The target was a DUF6894 domain-containing protein.

Target sequence: MPRYHFHFREGGRTTKDLEGTELADEEEAVREAMFAAKEMIAHALLRGEPVPRGAEFDVTDSEGRHLYSFQFSFAADYSIAVL

Starting nanobody, numbered sequentially along the chain: QVQLVESGGGVVQTGDSLMLSCTVSGHSLSIVLMGWFRQTPRKQREFVAAITVENGSTIYGNSVKGRFTVSRDNAKNMVYLRMNSLKPEDTAVYFCAVTDNYDIGVLIFDDYDYWGQGTQVTVSS

Predicted complex (target, then binder):
């Protein structure tokens, strides 16, 4: 299975996902990144911390090729009831 | 019934800018996601960009990030695609698509409920 990496970028800083995750395809990678963003939002809310609404996720393949980029707020705004 | 009409396509040169528009009429109040796809004769429809209706949050494909901007005008029920720094590789028929469903695959063209007829963009060398 292909391996995808989900890099978090905020204010010019990038937190790299060095391990990555094996996923079936690019749609599953985008869905997984959205789930990760929802988890980060939940953690921020539970801790009383700011939600990083101005940040972006960059999805890359194992060769480092950039595939998709989306605002963190996209994941927060779209599809909360889907399993 | 929801109807989508694209406009703004044409023939331009490498490096030019172009803005596509899509008017959404009919059942537009329930629309939650609006997207742009493009198609060449030899490939399946490629995801370009999408924007959420509620807050205007965006997602872009790699080939267009930094060059294209998707935006929405809620008052006019329109979605736009501003295309800068156009390349011959951007030559395609561009389609707008929308859905009233929160549980689709955002990149999956078959999951979008409503489609325009498409507008041709041709970028010459």
């Amino acid at each position: 299975m292909p391996r995808y990496h989900f890099h978090f970028r905020e204010g010019g800083r990038t937190t790299k996902d060095l391990e990555g995750t094996e996923l079936a395809d690019e749609e599953e990678a985008v869905r997984e990144a959205m789930f990760a963003a929802k988890e980060m939002i939940a953690h921020a809310l539970l801790r009383g911390e700011p939600v990083p609404r101005g940040a972006e996720f960059d999805v890359t393949d194992s060769e480092g090729r950039h595939l998709y980029s989306f605002q963190f707020s996209f994941a927060a705004d779209y599809s909360i009831a889907v399993l | 019934q929801v109807q989508l009409v694209e406009s703004g396509g044409g023939v331009v040169q490498t490096g030019d800018s172009l803005m596509l528009s899509c008017t959404v009429s009919g059942h537009s109040l329930s629309i939650v996601l609006m997207g742009w796809f493009r198609q060449t004769p030899r490939k399946q429809r490629e995801f370009v960009a999408a924007i959420t209706v509620e807050n205007g949050s965006t997602i872009y494909g790699n080939s267009v990030k930094g060059r294209f901007t998707v935006s929405r005008d809620n008052a006019k029920n329109m979605v736009y695609l501003r295309m800068n720094s156009l390349k011959p590789e951007d030559t395609a028929v561009y389609f707008c698509a929308v859905t009233d469903n929160y549980d689709i695959g955002v990149l999956i063209f078959d999951d979008y409920d409503y489609w325009g007829q498409g507008t041709q963009v041709t970028v010459s060398s």

All structures and outcomes here were computed rather than measured, and only predict binding.

Step 1 changed the binder's asparagine 55 to serine, serine 57 to glycine and tyrosine 102 to glycine. In CDR2, Asn55 had hydrogen-bonded to target Asp77, and Ser57 to target Ser73 and Asp77; in CDR3, Tyr102 had rested against target Tyr78. The set was expected to help and became the working design. Ser55 bonded to target Ser73 and Asp77, Gly57 made little contact, and Gly102 formed a backbone hydrogen bond with target Ser79. No single replacement could be credited.

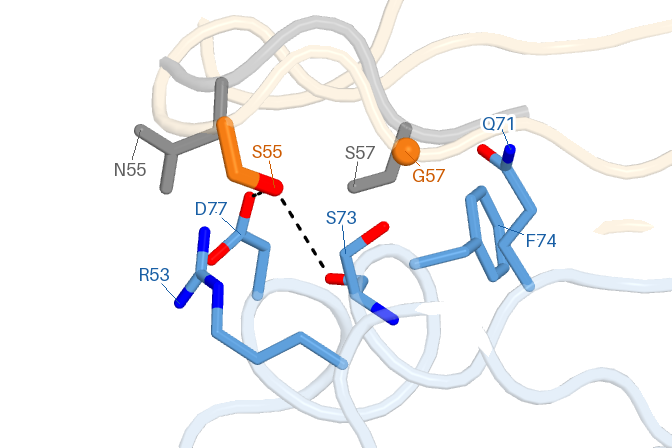
Serine 57 to glycine and asparagine 55 to serine near target Ser73, Phe74 and Asp77, with old side chains gray, new ones orange and target residues blue. Throughout, dashed lines are the polar contacts of just the one model drawn; a bond that most other predictions lack is treated as absent in the text.

Step 2 changed glutamate 54 to arginine, at a CDR2 position close to the negatively charged target Asp77. This was predicted to help and was kept. Arg54 lay against that aspartate, so relief of charge repulsion was the likely reason.

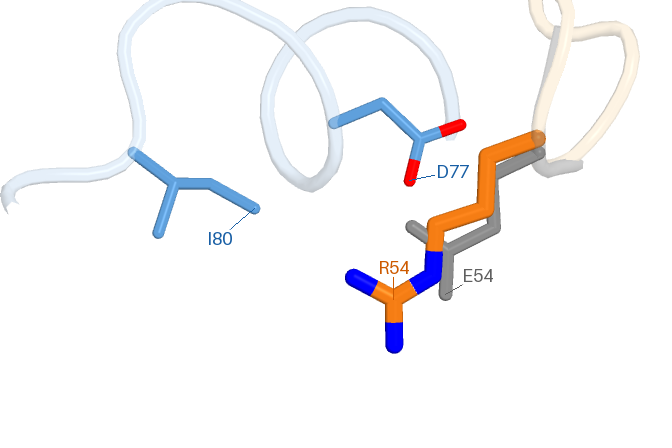
Glutamate 54 to arginine beside target Asp77 and Ile80.

Step 3 combined serine 55 to histidine with leucine 107 to alanine. Ser55 had bonded to target Asp77, while Leu107 in CDR3 had contacted target Glu26, Glu27 and Tyr68. Expected to hurt badly, the pair was dropped. No reliable binding arrangement emerged, leaving crowding at 55 and lost packing at 107 as guesses.

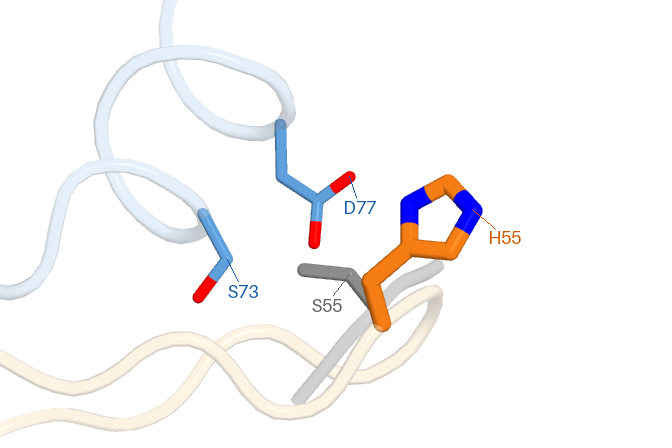
Serine 55 to histidine near target Ser73 and Asp77.

Step 4 changed leucine 33 to asparagine, arginine 54 to asparagine and serine 55 to threonine. Leu33 in CDR1 had touched target Phe74 and Tyr78, and the other two target Asp77. The combination was expected to hurt greatly and was discarded. Asn33 bonded to target Tyr78 but lost Phe74; Asn54 only grazed target Asp77, while Thr55 still bonded to it. A polar amide may have suited the aromatic patch poorly, though its effect was not isolated.

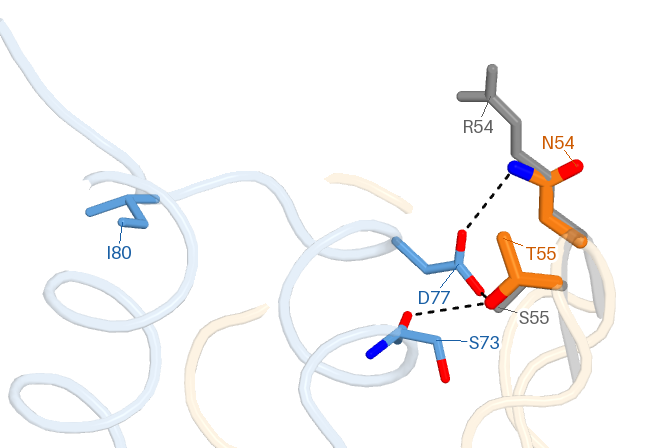
Serine 55 to threonine and arginine 54 to asparagine near target Ser73, Asp77 and Ile80.

Step 5 brought arginine 54 to proline, glycine 57 to tyrosine and isoleucine 59 to asparagine. Arg54 had met target Asp77, Gly57 had skimmed target Gln71, Ser73 and Phe74, and Ile59 had packed against target Phe70 and Phe74. These were predicted to hurt severely, and the working design stood. The variant could not be placed reliably; a constrained loop, added bulk or lost hydrophobic contact might each have contributed.

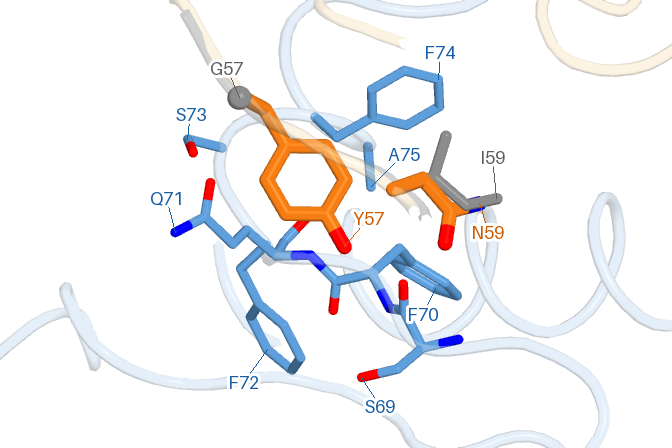
Glycine 57 to tyrosine and isoleucine 59 to asparagine, overlaid on the earlier pose near target Phe70, Gln71, Ser73 and Phe74.

Step 6 paired threonine 58 to isoleucine with isoleucine 59 to threonine. Thr58 had bonded to target Gln71 through backbone and side chain, and Ile59 had covered target Phe70 and Phe74. The exchange was expected to hurt badly and was not kept. Without a dependable complex, a mismatch of polar and nonpolar partners remained conjecture.

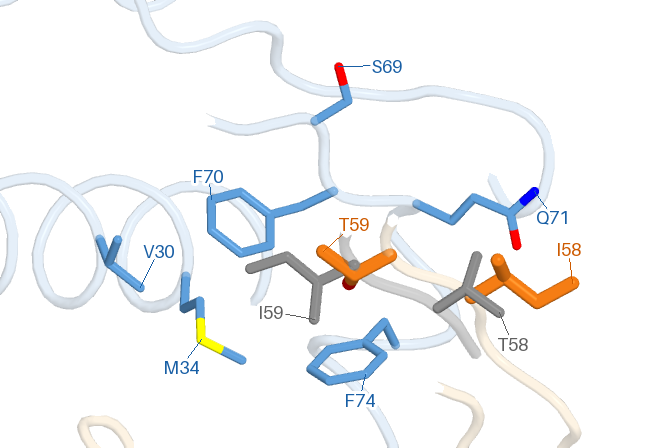
Threonine 58 to isoleucine and isoleucine 59 to threonine near target Phe70, Gln71 and Phe74.

Step 7 changed leucine 107 to asparagine, where the leucine had lain against target Glu26, Glu27 and Tyr68. The replacement was expected to hurt and was set aside. The binder shifted, and Asn107 kept only a faint contact with target Glu27, suggesting that this site needed a nonpolar side chain.

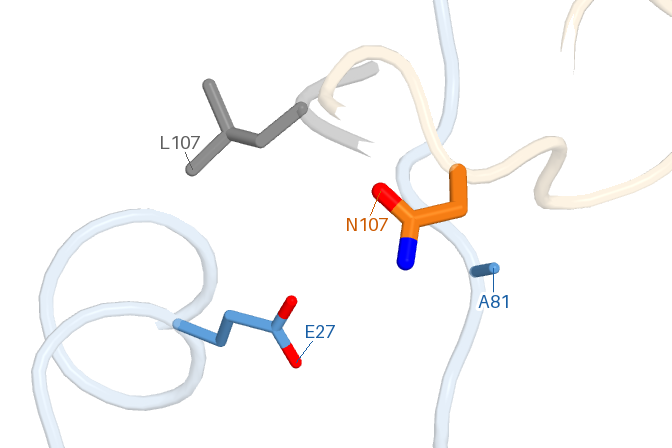
Leucine 107 to asparagine near target Glu27 and Ala81, with the old binder overlaid on the new pose.

Step 8 tried leucine 107 to isoleucine against those same target residues. Little change in binding was predicted, so leucine stayed. Ile107 lost a backbone hydrogen bond to target Glu27 but retained the packing, which probably mattered more.

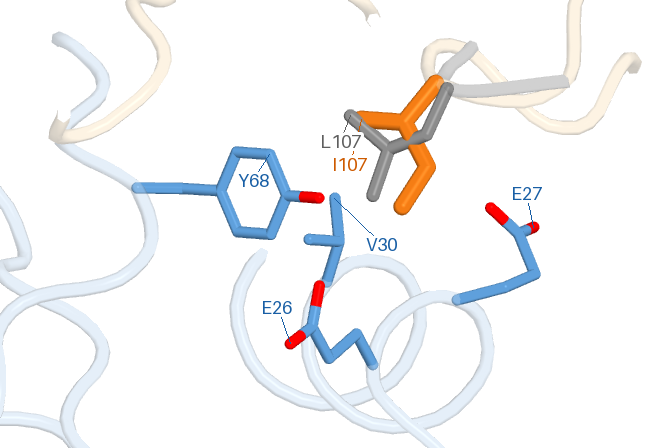
Leucine 107 to isoleucine among target Glu26, Glu27, Val30 and Tyr68.

Step 9 changed leucine 33 to phenylalanine, at the contact with target Phe74 and Tyr78. It was expected neither to help nor to hurt, and was not adopted. Phe33 touched both rings. Binder Ala50 gained contact with target Phe74 while binder Val106 lost target Tyr78, perhaps an even trade.

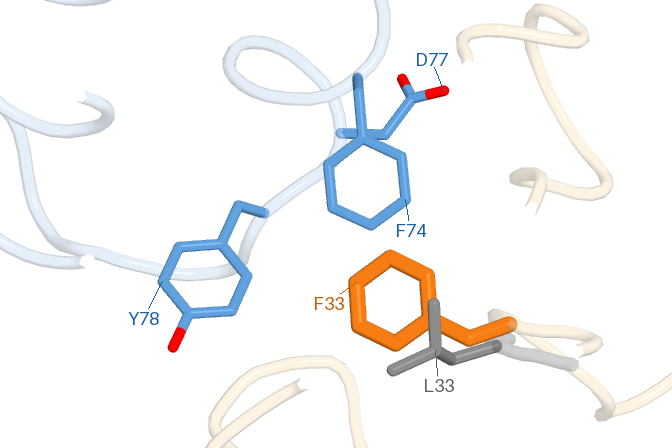
Leucine 33 to phenylalanine near target Phe74, Asp77 and Tyr78.

Step 10 took leucine 33 to isoleucine, at the same two target rings. This was expected to help and entered the working design. Ile33 and binder Ala50 lay against target Phe74, and binder Asp103 reached target Ser79. Isoleucine's branching may have fitted better, but the contacts did not clearly explain the gain.

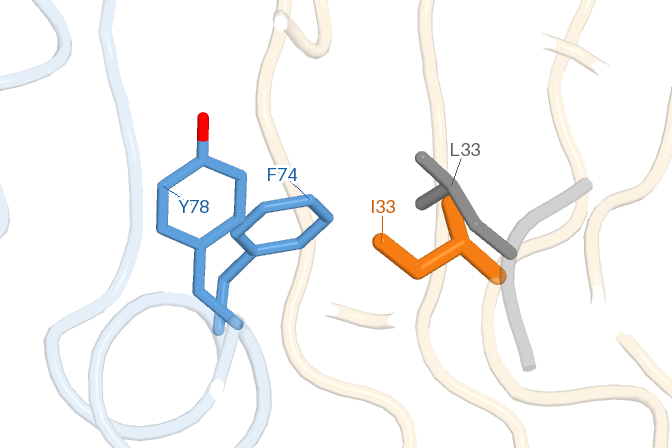
Leucine 33 to isoleucine beside target Phe74 and Tyr78.

Step 11 changed threonine 58 to asparagine, glycine 105 to tyrosine and leucine 107 to phenylalanine. Thr58 had bonded to target Gln71, Gly105 in CDR3 had brushed target Glu27, Arg31 and Tyr78, and Leu107 had contacted target Glu27, Val30 and Tyr68. Predicted to hurt greatly, the set was dropped. Asn58 kept the backbone bonds but not the side-chain bond, Tyr105 met target Arg31, and Phe107 lost target Glu27. The added rings may have disturbed CDR3, though the causes could not be separated.

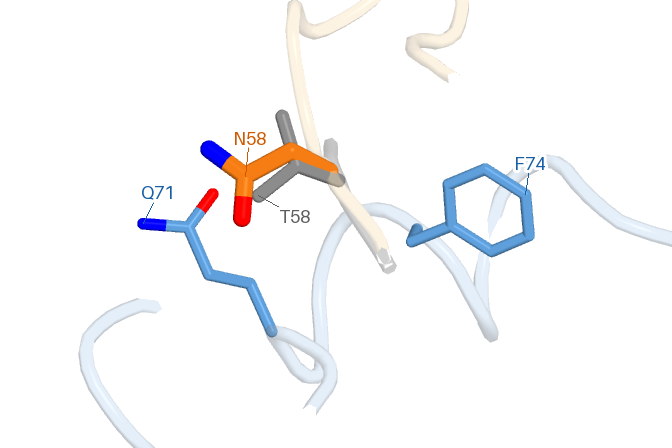
Threonine 58 to asparagine near target Gln71 and Phe74.

Step 12 combined threonine 58 to tyrosine with leucine 107 to isoleucine, again starting from contacts with target Gln71 and with target Glu27, Val30 and Tyr68, respectively. The pair was expected to help, and both were carried forward. Tyr58 preserved the backbone pairing with target Gln71 and added packing and a hydrogen bond to target Glu56; Ile107 also reached target Glu26. Since Ile107 had been neutral earlier, tyrosine's longer reach was a plausible explanation, although Tyr58 was not tested alone.

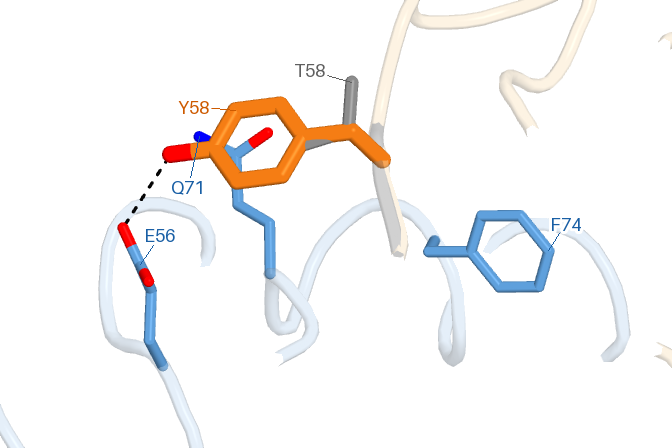
Threonine 58 to tyrosine near target Glu56, Gln71 and Phe74.

Step 13 changed isoleucine 51 to valine, at a CDR2 position that scarcely reached target Phe74. Predicted binding was about the same, and isoleucine remained. Val51 was equally peripheral, which probably explained the indifference.

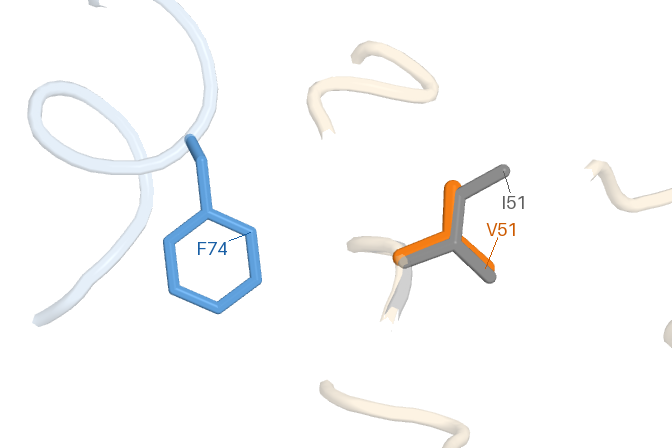
Isoleucine 51 to valine near target Phe74.

Step 14 joined isoleucine 51 to valine with tyrosine 58 to aspartate and isoleucine 59 to asparagine. Ile51 had grazed target Phe74, Tyr58 had engaged target Glu56 and Gln71, and Ile59 target Phe70 and Phe74. Together they were expected to hurt severely and were discarded. The binder moved: Asp58 made little contact, Asn59 lost target Phe70, and framework Tyr60 and Asn62 lost their backbone pairing with target Ser69 and Leu67. Repulsion from target Glu56 and weaker hydrophobic packing were possible causes.

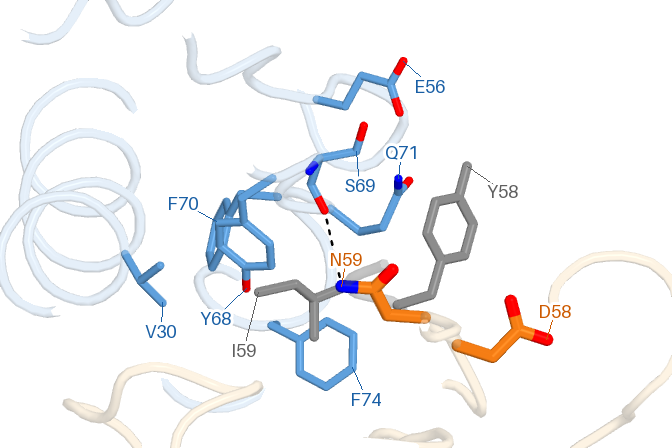
Isoleucine 59 to asparagine and tyrosine 58 to aspartate near target Glu56, Ser69, Phe70, Gln71 and Phe74.

Step 15 changed glycine 57 to glutamate, tyrosine 58 to histidine and isoleucine 107 to leucine. Gly57 had skimmed target Gln71, Ser73 and Phe74, Tyr58 had held target Glu56 and Gln71, and Ile107 had contacted target Glu26, Glu27, Val30 and Tyr68. This was predicted to hurt badly, leaving the working design unchanged. No trustworthy complex resulted. Leucine had been tolerated at 107, so suspicion fell on the CDR2 replacements.

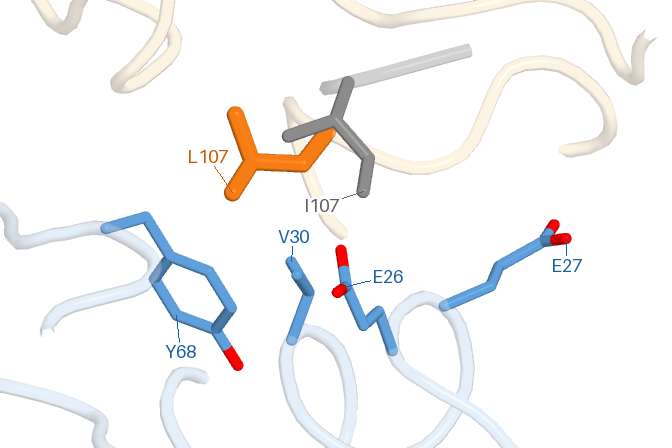
Isoleucine 107 to leucine among target Glu26, Glu27, Val30 and Tyr68.

Step 16 changed glycine 57 to serine, restoring the starting residue where glycine had lightly touched target Gln71, Ser73 and Phe74. The replacement was expected to hurt greatly, so glycine stayed. Ser57 hydrogen-bonded to target Ser73 and pressed against Phe74, added contacts that did not explain the loss. Glycine may have allowed a closer approach or a backbone shape unfavorable for serine.

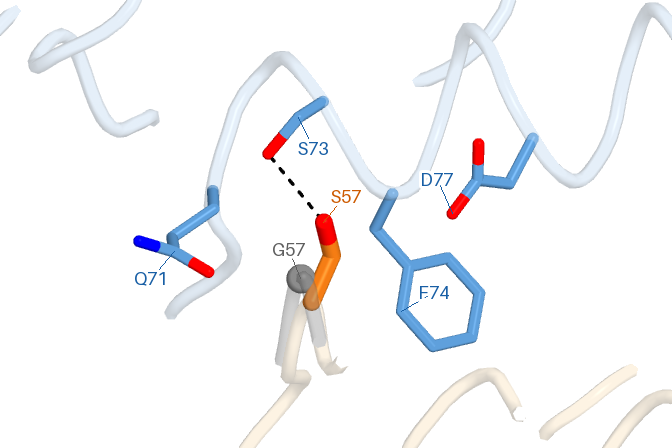
Glycine 57 to serine near target Gln71, Ser73, Phe74 and Asp77.

The best design was the one from step 12, with a confidently modelled interface and predicted binding far better than at the start. It carried Ile33, Arg54, Ser55, Gly57, Tyr58, Gly102 and Ile107.

Final sequence: QVQLVESGGGVVQTGDSLMLSCTVSGHSLSIVIMGWFRQTPRKQREFVAAITVRSGGYIYGNSVKGRFTVSRDNAKNMVYLRMNSLKPEDTAVYFCAVTDNGDIGVIIFDDYDYWGQGTQVTVSS

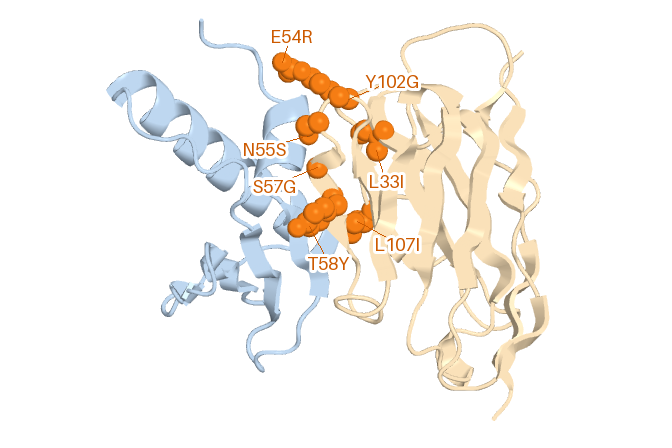
The final complex, with the target pale blue, the binder pale orange and side chains that differ from the start as orange spheres.

The predictions favored a binder whose backbone at 58, 60 and 62 paired with the target strand at Gln71, Ser69 and Leu67, supported by branched hydrophobic side chains. Binder Ile33 and Ile59 covered the target's aromatic patch of Phe70, Phe74 and Tyr78, while isoleucine or leucine at 107 lay against target Glu27, Val30 and Tyr68. Around target Asp77, they favored arginine over glutamate at 54, with hydrogen bonds from binder Thr52 and Ser55. Glycine was preferred at 57, and probably tyrosine at 58, within reach of target Glu56. The clearest things to avoid were a negative charge at 54, serine at 57 and asparagine at 107. Polar residues at 33 and 59 also looked unfavorable, but appeared only alongside other replacements.